Side-chain swaps in a minibinder against an Actinomycetes cupin domain

A methionine stands out at this site, its long, flexible, nonpolar side chain sitting on a strand just beyond two valines and a glutamine. The target is a cupin domain-containing protein from Actinomycetes, and the sequence shown may be a single domain of it. The binder is a helical protein of 91 residues.

Target sequence: MTTEIKENSAPAIIFNGLTADSSGEVVQMIPGGANGDGAGIECGTTVLSESEDGRTVTGVWRCEPCDWAPMEIGERAEFFQVLEGSIVLCQDGGEPVEAGVGTSVYTPPGWVGTWRVPTRLRKSFVTFYPSA

Starting binder: MRRRRSSEDFFLAVFLYDILTALMRSRVEEIVKKYEGKSPFKVRLLRENERYILRQFERILSRASDDPEEAFEELMQLYNMFRSLVERNYQ

Computed backbone of the complex, before any changes:
Amino acid sequence: MTTEIKENSAPAIIFNGLTADSSGEVVQMIPGGANGDGAGIECGTTVLSESEDGRTVTGVWRCEPCDWAPMEIGERAEFFQVLEGSIVLCQDGGEPVEAGVGTSVYTPPGWVGTWRVPTRLRKSFVTFYPSA
Amino acid sequence: MRRRRSSEDFFLAVFLYDILTALMRSRVEEIVKKYEGKSPFKVRLLRENERYILRQFERILSRASDDPEEAFEELMQLYNMFRSLVERNYQ
Repeated sequence: MTTEIKENSAPAIIFNGLTADSSGEVVQMIPGGANGDGAGIECGTTVLSESEDGRTVTGVWRCEPCDWAPMEIGERAEFFQVLEGSIVLCQDGGEPVEAGVGTSVYTPPGWVGTWRVPTRLRKSFVTFYPSA
Repeated sequence: MRRRRSSEDFFLAVFLYDILTALMRSRVEEIVKKYEGKSPFKVRLLRENERYILRQFERILSRASDDPEEAFEELMQLYNMFRSLVERNYQ
């Protein structure tokens, strides 16, 4: 009889996004401007969980104030909730929509648009990458 | 006054661009090898930062003949930003 080794149950990931420790924050510069040719925008990600295959990432994201920037969602999906500040999203062909504190947003695969951050943004998020 | 913008100054800016590009790409590949299989997220972010900086290098070089000294300073500033990001984010 072959006994399979049972994986240990992974613990729940529990965090307060307003106070999550940013000591391990990964800082990134991303293209600004509606066409991606504007000044760089400083963002930071605190990763709280990353699946072994990299398909699920959970954490907190902050973004310094910026004017419009393109959003490159591609094949991934993301759910997020705004914790501080706001983000204005403008789907291609649509009207701008502001997401303030407490607002949840889901960007499905293939979403195309622009965004801006009027005041410093902090959001909790989970990002899903499709299976290979 | 603009007569001091010689072909030597422009050539030096092009030379600096080549060196910094090679140094950055080499450093990025070292880090990717260290983190692949450990954190796909950190590798994705590094590639995005690299792409952003390379795009800015090319933009600076495209106008370097107009003001080579400014181009030199901007190239160094961007490269120092890359080094700072790597030090903060990796190792």

All structures and binding outcomes here come from computation, not measurement. The binder's second and third helices lie against the target strand running from Val26 through Met29 to Pro31. Each variant is built on and compared with the reference, the best design so far, which at first is the starting binder. Swaps always refer to binder residues.

Variant 1. F41L with L85W, within the binding region, is predicted to disfavor binding. In the reference, binder Phe41 rests against the target's Thr45, Val47 and Val57, while binder Leu85 meets the target's Val27. Leucine may underfill the first patch and tryptophan may crowd the second, but the variant has no reliable pose in which to check either idea.

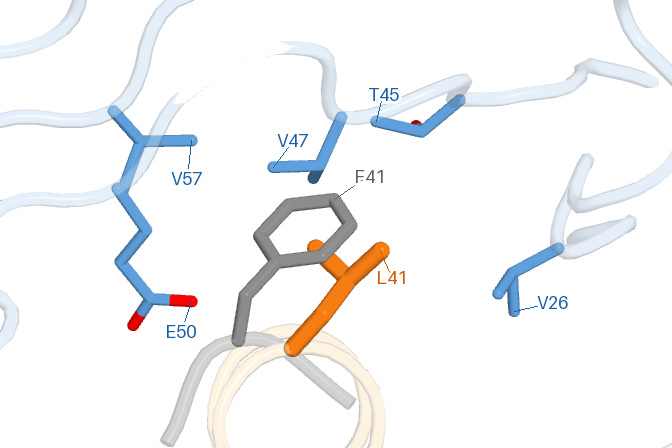
F41L beside target Val26, Thr45, Val47, Glu50 and Val57, with the old side chain gray, the new one orange and target residues blue. Each close-up shows one of several predicted models, with close polar atoms joined by dashes; only those that persist from model to model count as bonds in the text.

Variant 2. In the presence of F41L and E48Y, predicted binding appears diminished. The swaps remove the ring at binder position 41 and the carboxylate with which binder Glu48 hydrogen-bonds to the target's Gln28. Again the binder cannot be placed with confidence. Suspicion falls on the shared F41L, although it is never tested alone.

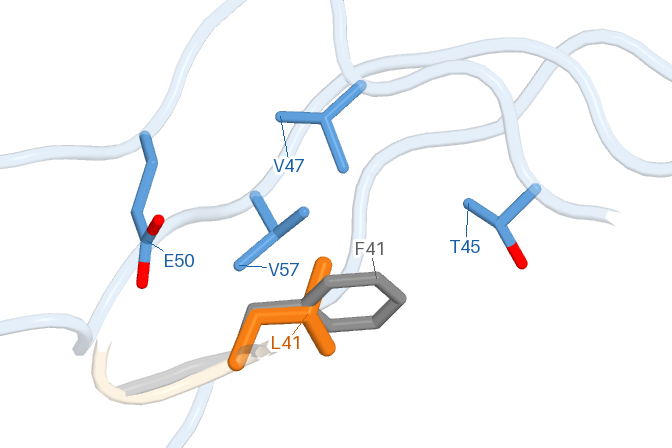
F41L, laid onto the earlier design's pose, with target Thr45, Val47, Glu50 and Val57.

Variant 3. With L45T and N89F, modelled binding drops. In the reference, binder Leu45 lies on the target's Val26 and Gln28, and binder Asn89 hydrogen-bonds to the target backbone at Val27. Threonine offers less nonpolar surface, and the phenylalanine side chain cannot make that bond. Either could explain the loss, and the pose is too uncertain to decide.

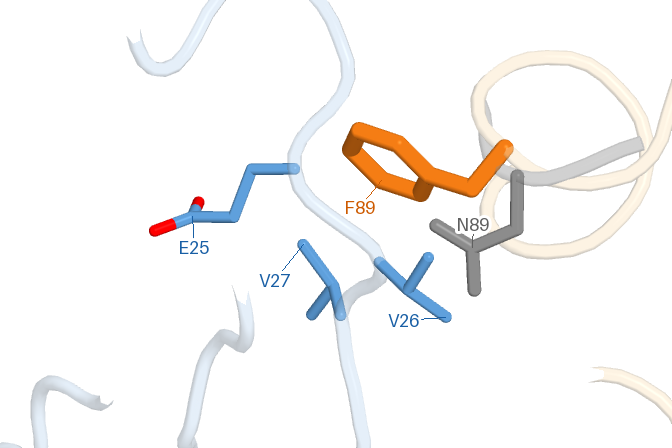
N89F, laid onto the earlier design's pose, with target Glu25, Val26 and Val27.

Variant 4. R88L with N89L strongly disfavors binding in the prediction, and no dependable pose emerges. Binder Arg88 leans on the target's Val27 but sits near the like-charged target Arg62. Leucine would remove that repulsion, yet any benefit is outweighed. A plausible cost is the loss of binder Asn89's amide, since exposed backbone along a strand needs a polar partner when it is covered.

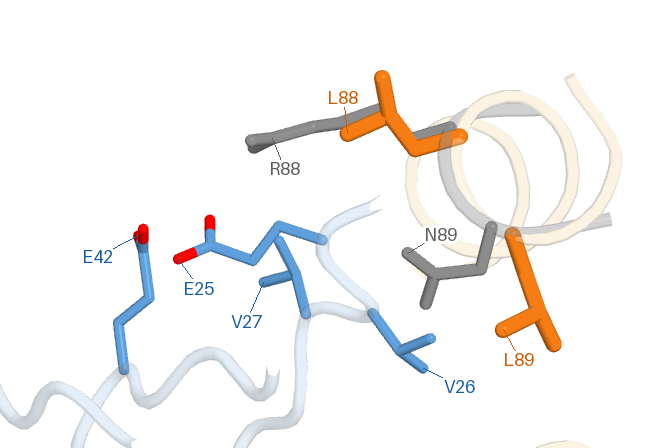
R88L and N89L, laid onto the earlier design's pose, with target Glu25, Val26, Val27 and Glu42.

Variant 5. In the presence of F41Y and K42M, predicted binding appears essentially unaffected. Binder Tyr41 keeps the target's Val47 and Val57 and the backbone hydrogen bond to Glu50, trading Thr45 for packing against Glu50. Binder Met42 touches the target's Val26, as lysine does, and also reaches Val47. Another aromatic ring therefore seems acceptable at position 41, but the pair brings no clear gain and the reference stays.

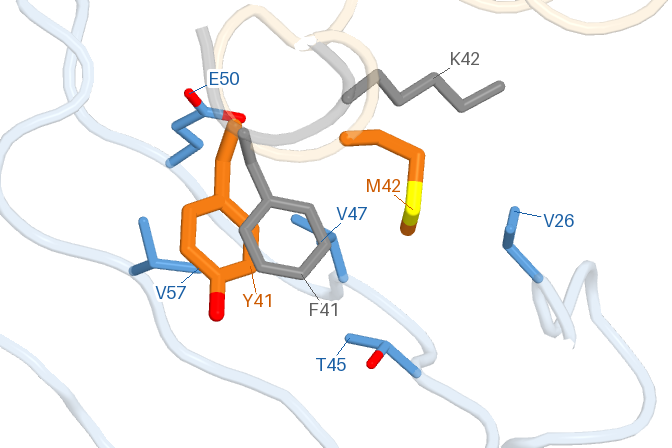
F41Y and K42M with target Val26, Thr45, Val47, Glu50 and Val57.

Variant 6. With S39A and Y52F, modelled binding rises. Binder Phe52 gives up tyrosine's hydrogen bond to the target backbone at Gly40, but keeps the packing on Met29, Pro31 and Gly40 and adds Ile30. In the binder's loop, Ala39 loses serine's hydrogen bond to the target's Glu50 and only grazes that residue. Neither bond seems essential, and a purely nonpolar ring may suit the patch around target Met29 better, though the swaps cannot be credited separately. Both carry forward into the new reference.

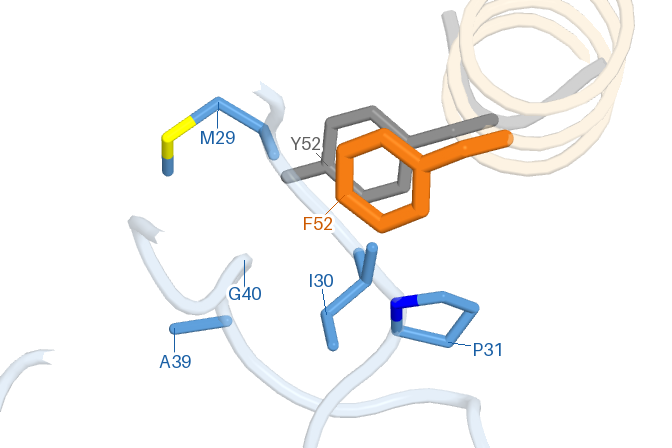
Y52F with target Met29, Ile30, Pro31, Ala39 and Gly40.

Variant 7. L45I with E48Y, within the binding region, strongly favors predicted binding. Binder Ile45 keeps the target's Val26 and Gln28 but drops leucine's contact with Thr45 and its backbone hydrogen bond to Gln28. Binder Tyr48 replaces glutamate's hydrogen bond with packing on the target's Gln28 and Ile30. Elsewhere, binder Phe41 reaches target Val26, binder Arg44 regains a hydrogen bond to the target backbone at Gly54, and binder Arg88 forms a salt bridge with target Glu42. The gain may reflect better seating of the whole interface. This becomes the reference, including the E48Y that accompanied a loss in variant 2.

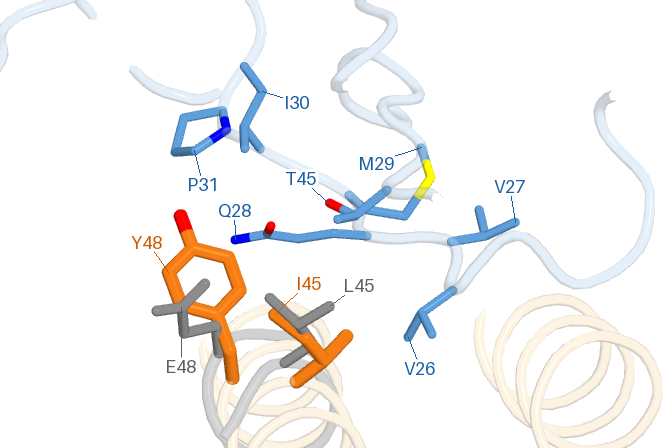
L45I and E48Y with the target strand from Val26 to Pro31, and Thr45.

Variant 8. In the presence of I45G alone, predicted binding appears sharply diminished. Glycine hardly reaches the target's Val26 and leaves Gln28 behind. The pose shifts, binder Pro40 comes away from the target's Glu50 and Gly54, and binder Phe41 loses its backbone bond to Glu50. The isoleucine probably helps hold the helix in place, and glycine's flexibility may also weaken the helix itself.

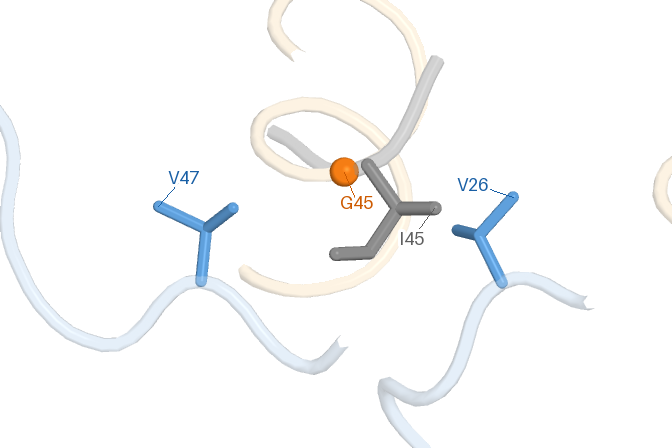
I45G, with the old binder laid onto the new pose, beside target Val26 and Val47.

Variant 9. With F41I and Y48K, modelled binding drops steeply. Binder Ile41 touches the target's Val47 and Glu50 but loses Val26, Thr45, Val57 and the backbone hydrogen bond. Binder Lys48 keeps the target's Gln28, loses Ile30 and brings a positive charge close to target Arg76. Both look costly, and the result fits the inference that position 41 needs the breadth of a ring.

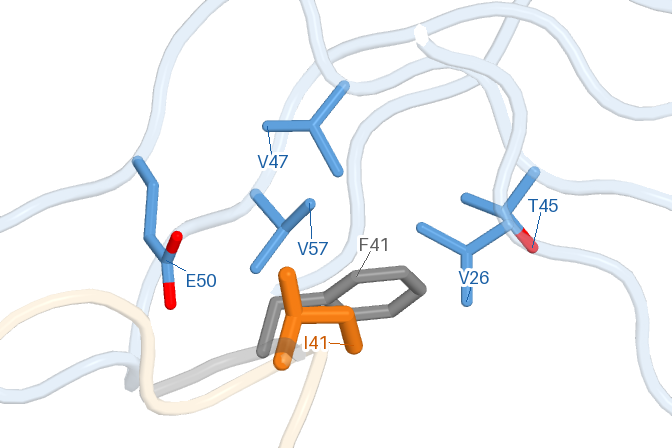
F41I with target Val26, Thr45, Val47, Glu50 and Val57.

Variant 10. Y48S, within the binding region, favors binding in the prediction. Binder Ser48 exchanges the ring's packing on the target's Gln28 and Ile30 for a hydrogen bond to Gln28, and binder Arg59 settles against target Asp37. Since the swap comes alone, bulk is evidently not required here. Glutamate also bonds to Gln28, so serine's appeal may lie in doing so while small and uncharged. This variant is the new reference.

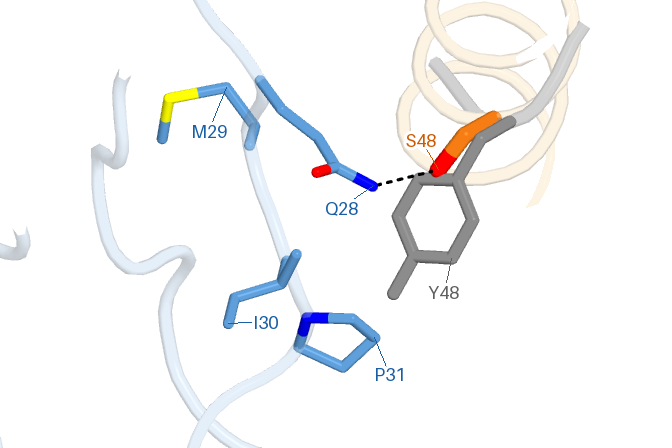
Y48S with target Gln28, Met29, Ile30 and Pro31.

Variant 11. In the presence of R47L and L78F, predicted binding appears greatly diminished. Neither binder position has a stable contact with the target before or after, so direct contacts do not explain the result. Binder Pro40 does lose the target's Glu50 and Gly54, and binder Phe41 loses Val26, while binder Ile45 picks up target Thr45. Altered packing between the binder's helices is one possible cause.

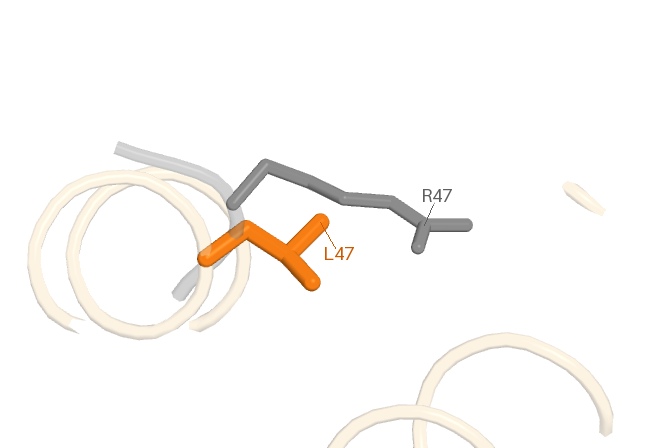
R47L, with no target residue close enough to be drawn.

Variant 12. With K42Q and Q56L, modelled binding drops. Binder Gln42 lies against the target's Val26 just as lysine does, and binder Leu56 loses only a glancing contact with the target's Gly38. These small differences leave the decline largely unexplained.

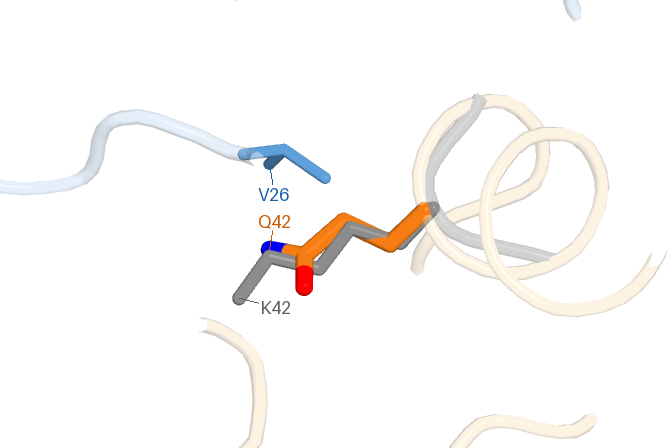
K42Q beside target Val26.

Variant 13. L85M with R88E is predicted to disfavor binding strongly, and the pose becomes unreliable. In the reference, binder Leu85 covers the target's Val27 and Met29, and binder Arg88 pairs with target Glu42. Glutamate might seem a good partner for the nearby target Arg62, but it would turn that salt bridge into a repulsion. The more flexible methionine may share the blame.

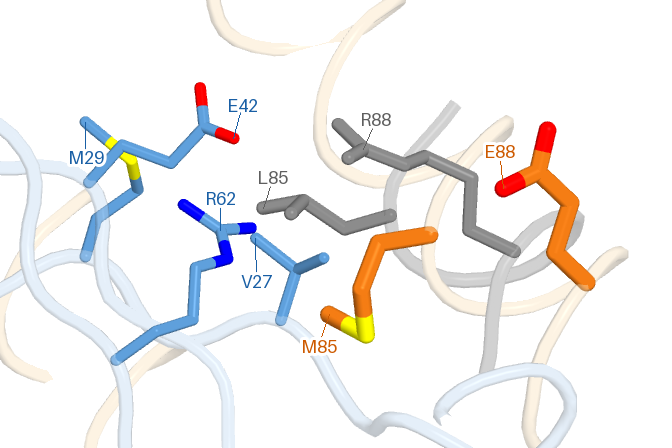
L85M and R88E with target Val27, Met29, Glu42 and Arg62.

Variant 14. In the presence of N49Y and R88Y, predicted binding appears much diminished, with no trustworthy placement of the binder. Binder Asn49 hydrogen-bonds to the target backbone at Val27 and Met29, a job well suited to a compact amide that both donates and accepts. Tyrosine is probably too large for that space, and at binder position 88 it cannot keep the salt bridge.

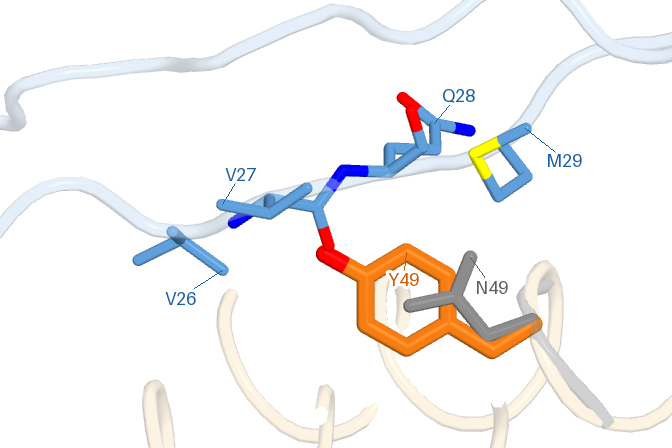
N49Y, laid onto the earlier design's pose, with target Val26, Val27, Gln28 and Met29.

Variant 15. With N49S and R59Q, modelled binding drops a long way. Binder Ser49 loses the bonds to the target strand and merely brushes Gln28, while binder Gln59 loses arginine's packing and hydrogen bond to the target backbone at Asp37. Both side chains appear too short. Binder Ser48 also loses its bond to target Gln28, binder Leu85 leaves target Met29, and binder Arg88 switches from target Glu42 to Glu25.

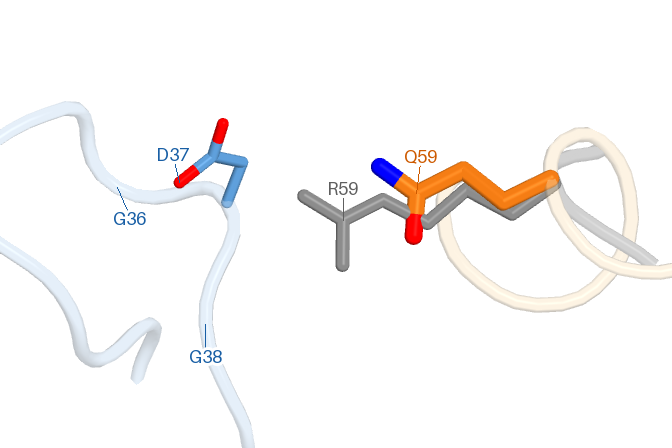
R59Q with target Gly36, Asp37 and Gly38.

Variant 16. I45F with F52A, within the binding region, heavily disfavors predicted binding and leaves no convincing pose. A ring at binder position 45 may crowd the target's Val26 and Gln28, while alanine at 52 is unlikely to cover the target's Met29, Ile30, Pro31 and Gly40. The two effects cannot be separated.

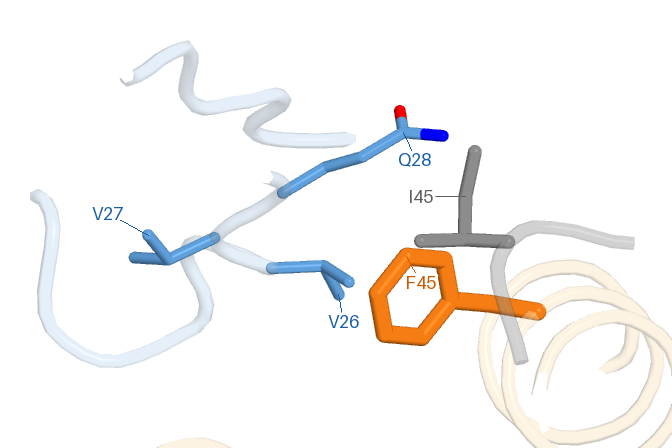
I45F with target Val26, Val27 and Gln28.

The best design overall is variant 10, which differs from the start by S39A, L45I, E48S and Y52F. It is predicted to bind far better than the starting binder, with a confidently modelled interface.

Final binder: MRRRRSSEDFFLAVFLYDILTALMRSRVEEIVKKYEGKAPFKVRILRSNERFILRQFERILSRASDDPEEAFEELMQLYNMFRSLVERNYQ

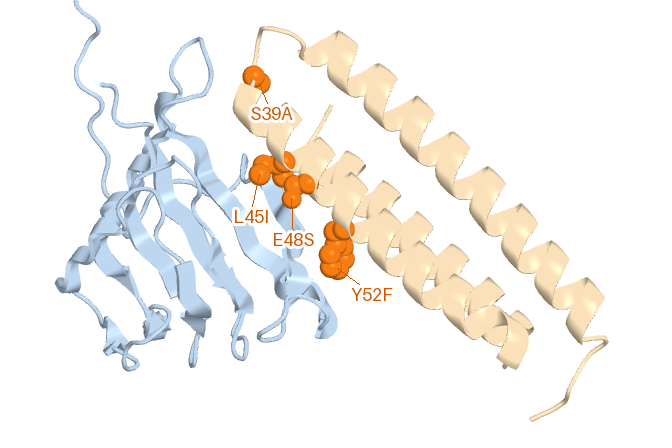
The whole final complex, with the target pale blue, the binder pale orange and side chains that differ from the start as orange spheres.

The predictions favor a binder that covers the target's Val26 to Pro31 strand with nonpolar side chains while hydrogen-bonding to its backbone. They favor an aromatic ring at binder position 41 over the target's valines and Thr45, isoleucine at 45 against Val26 and Gln28, phenylalanine at 52 over Met29 to Pro31, and leucine at 85 over Val27 and Met29. Among the binder's polar residues, they favor Asn49 and Asn89 for the strand backbone, a small Ser48 for target Gln28, Arg59 for target Asp37 and Arg88 for target Glu42.

Only I45G and Y48S are tested alone, so the other preferences are inferred from pairs. With that caution, the predictions argue against an aliphatic residue at binder position 41, glycine or a ring at 45, lysine at 48, a small residue at 52, and replacing either asparagine or Arg88. They also counsel care with binder positions 47 and 78, where a pair of swaps with no steady target contact still carries a large predicted cost.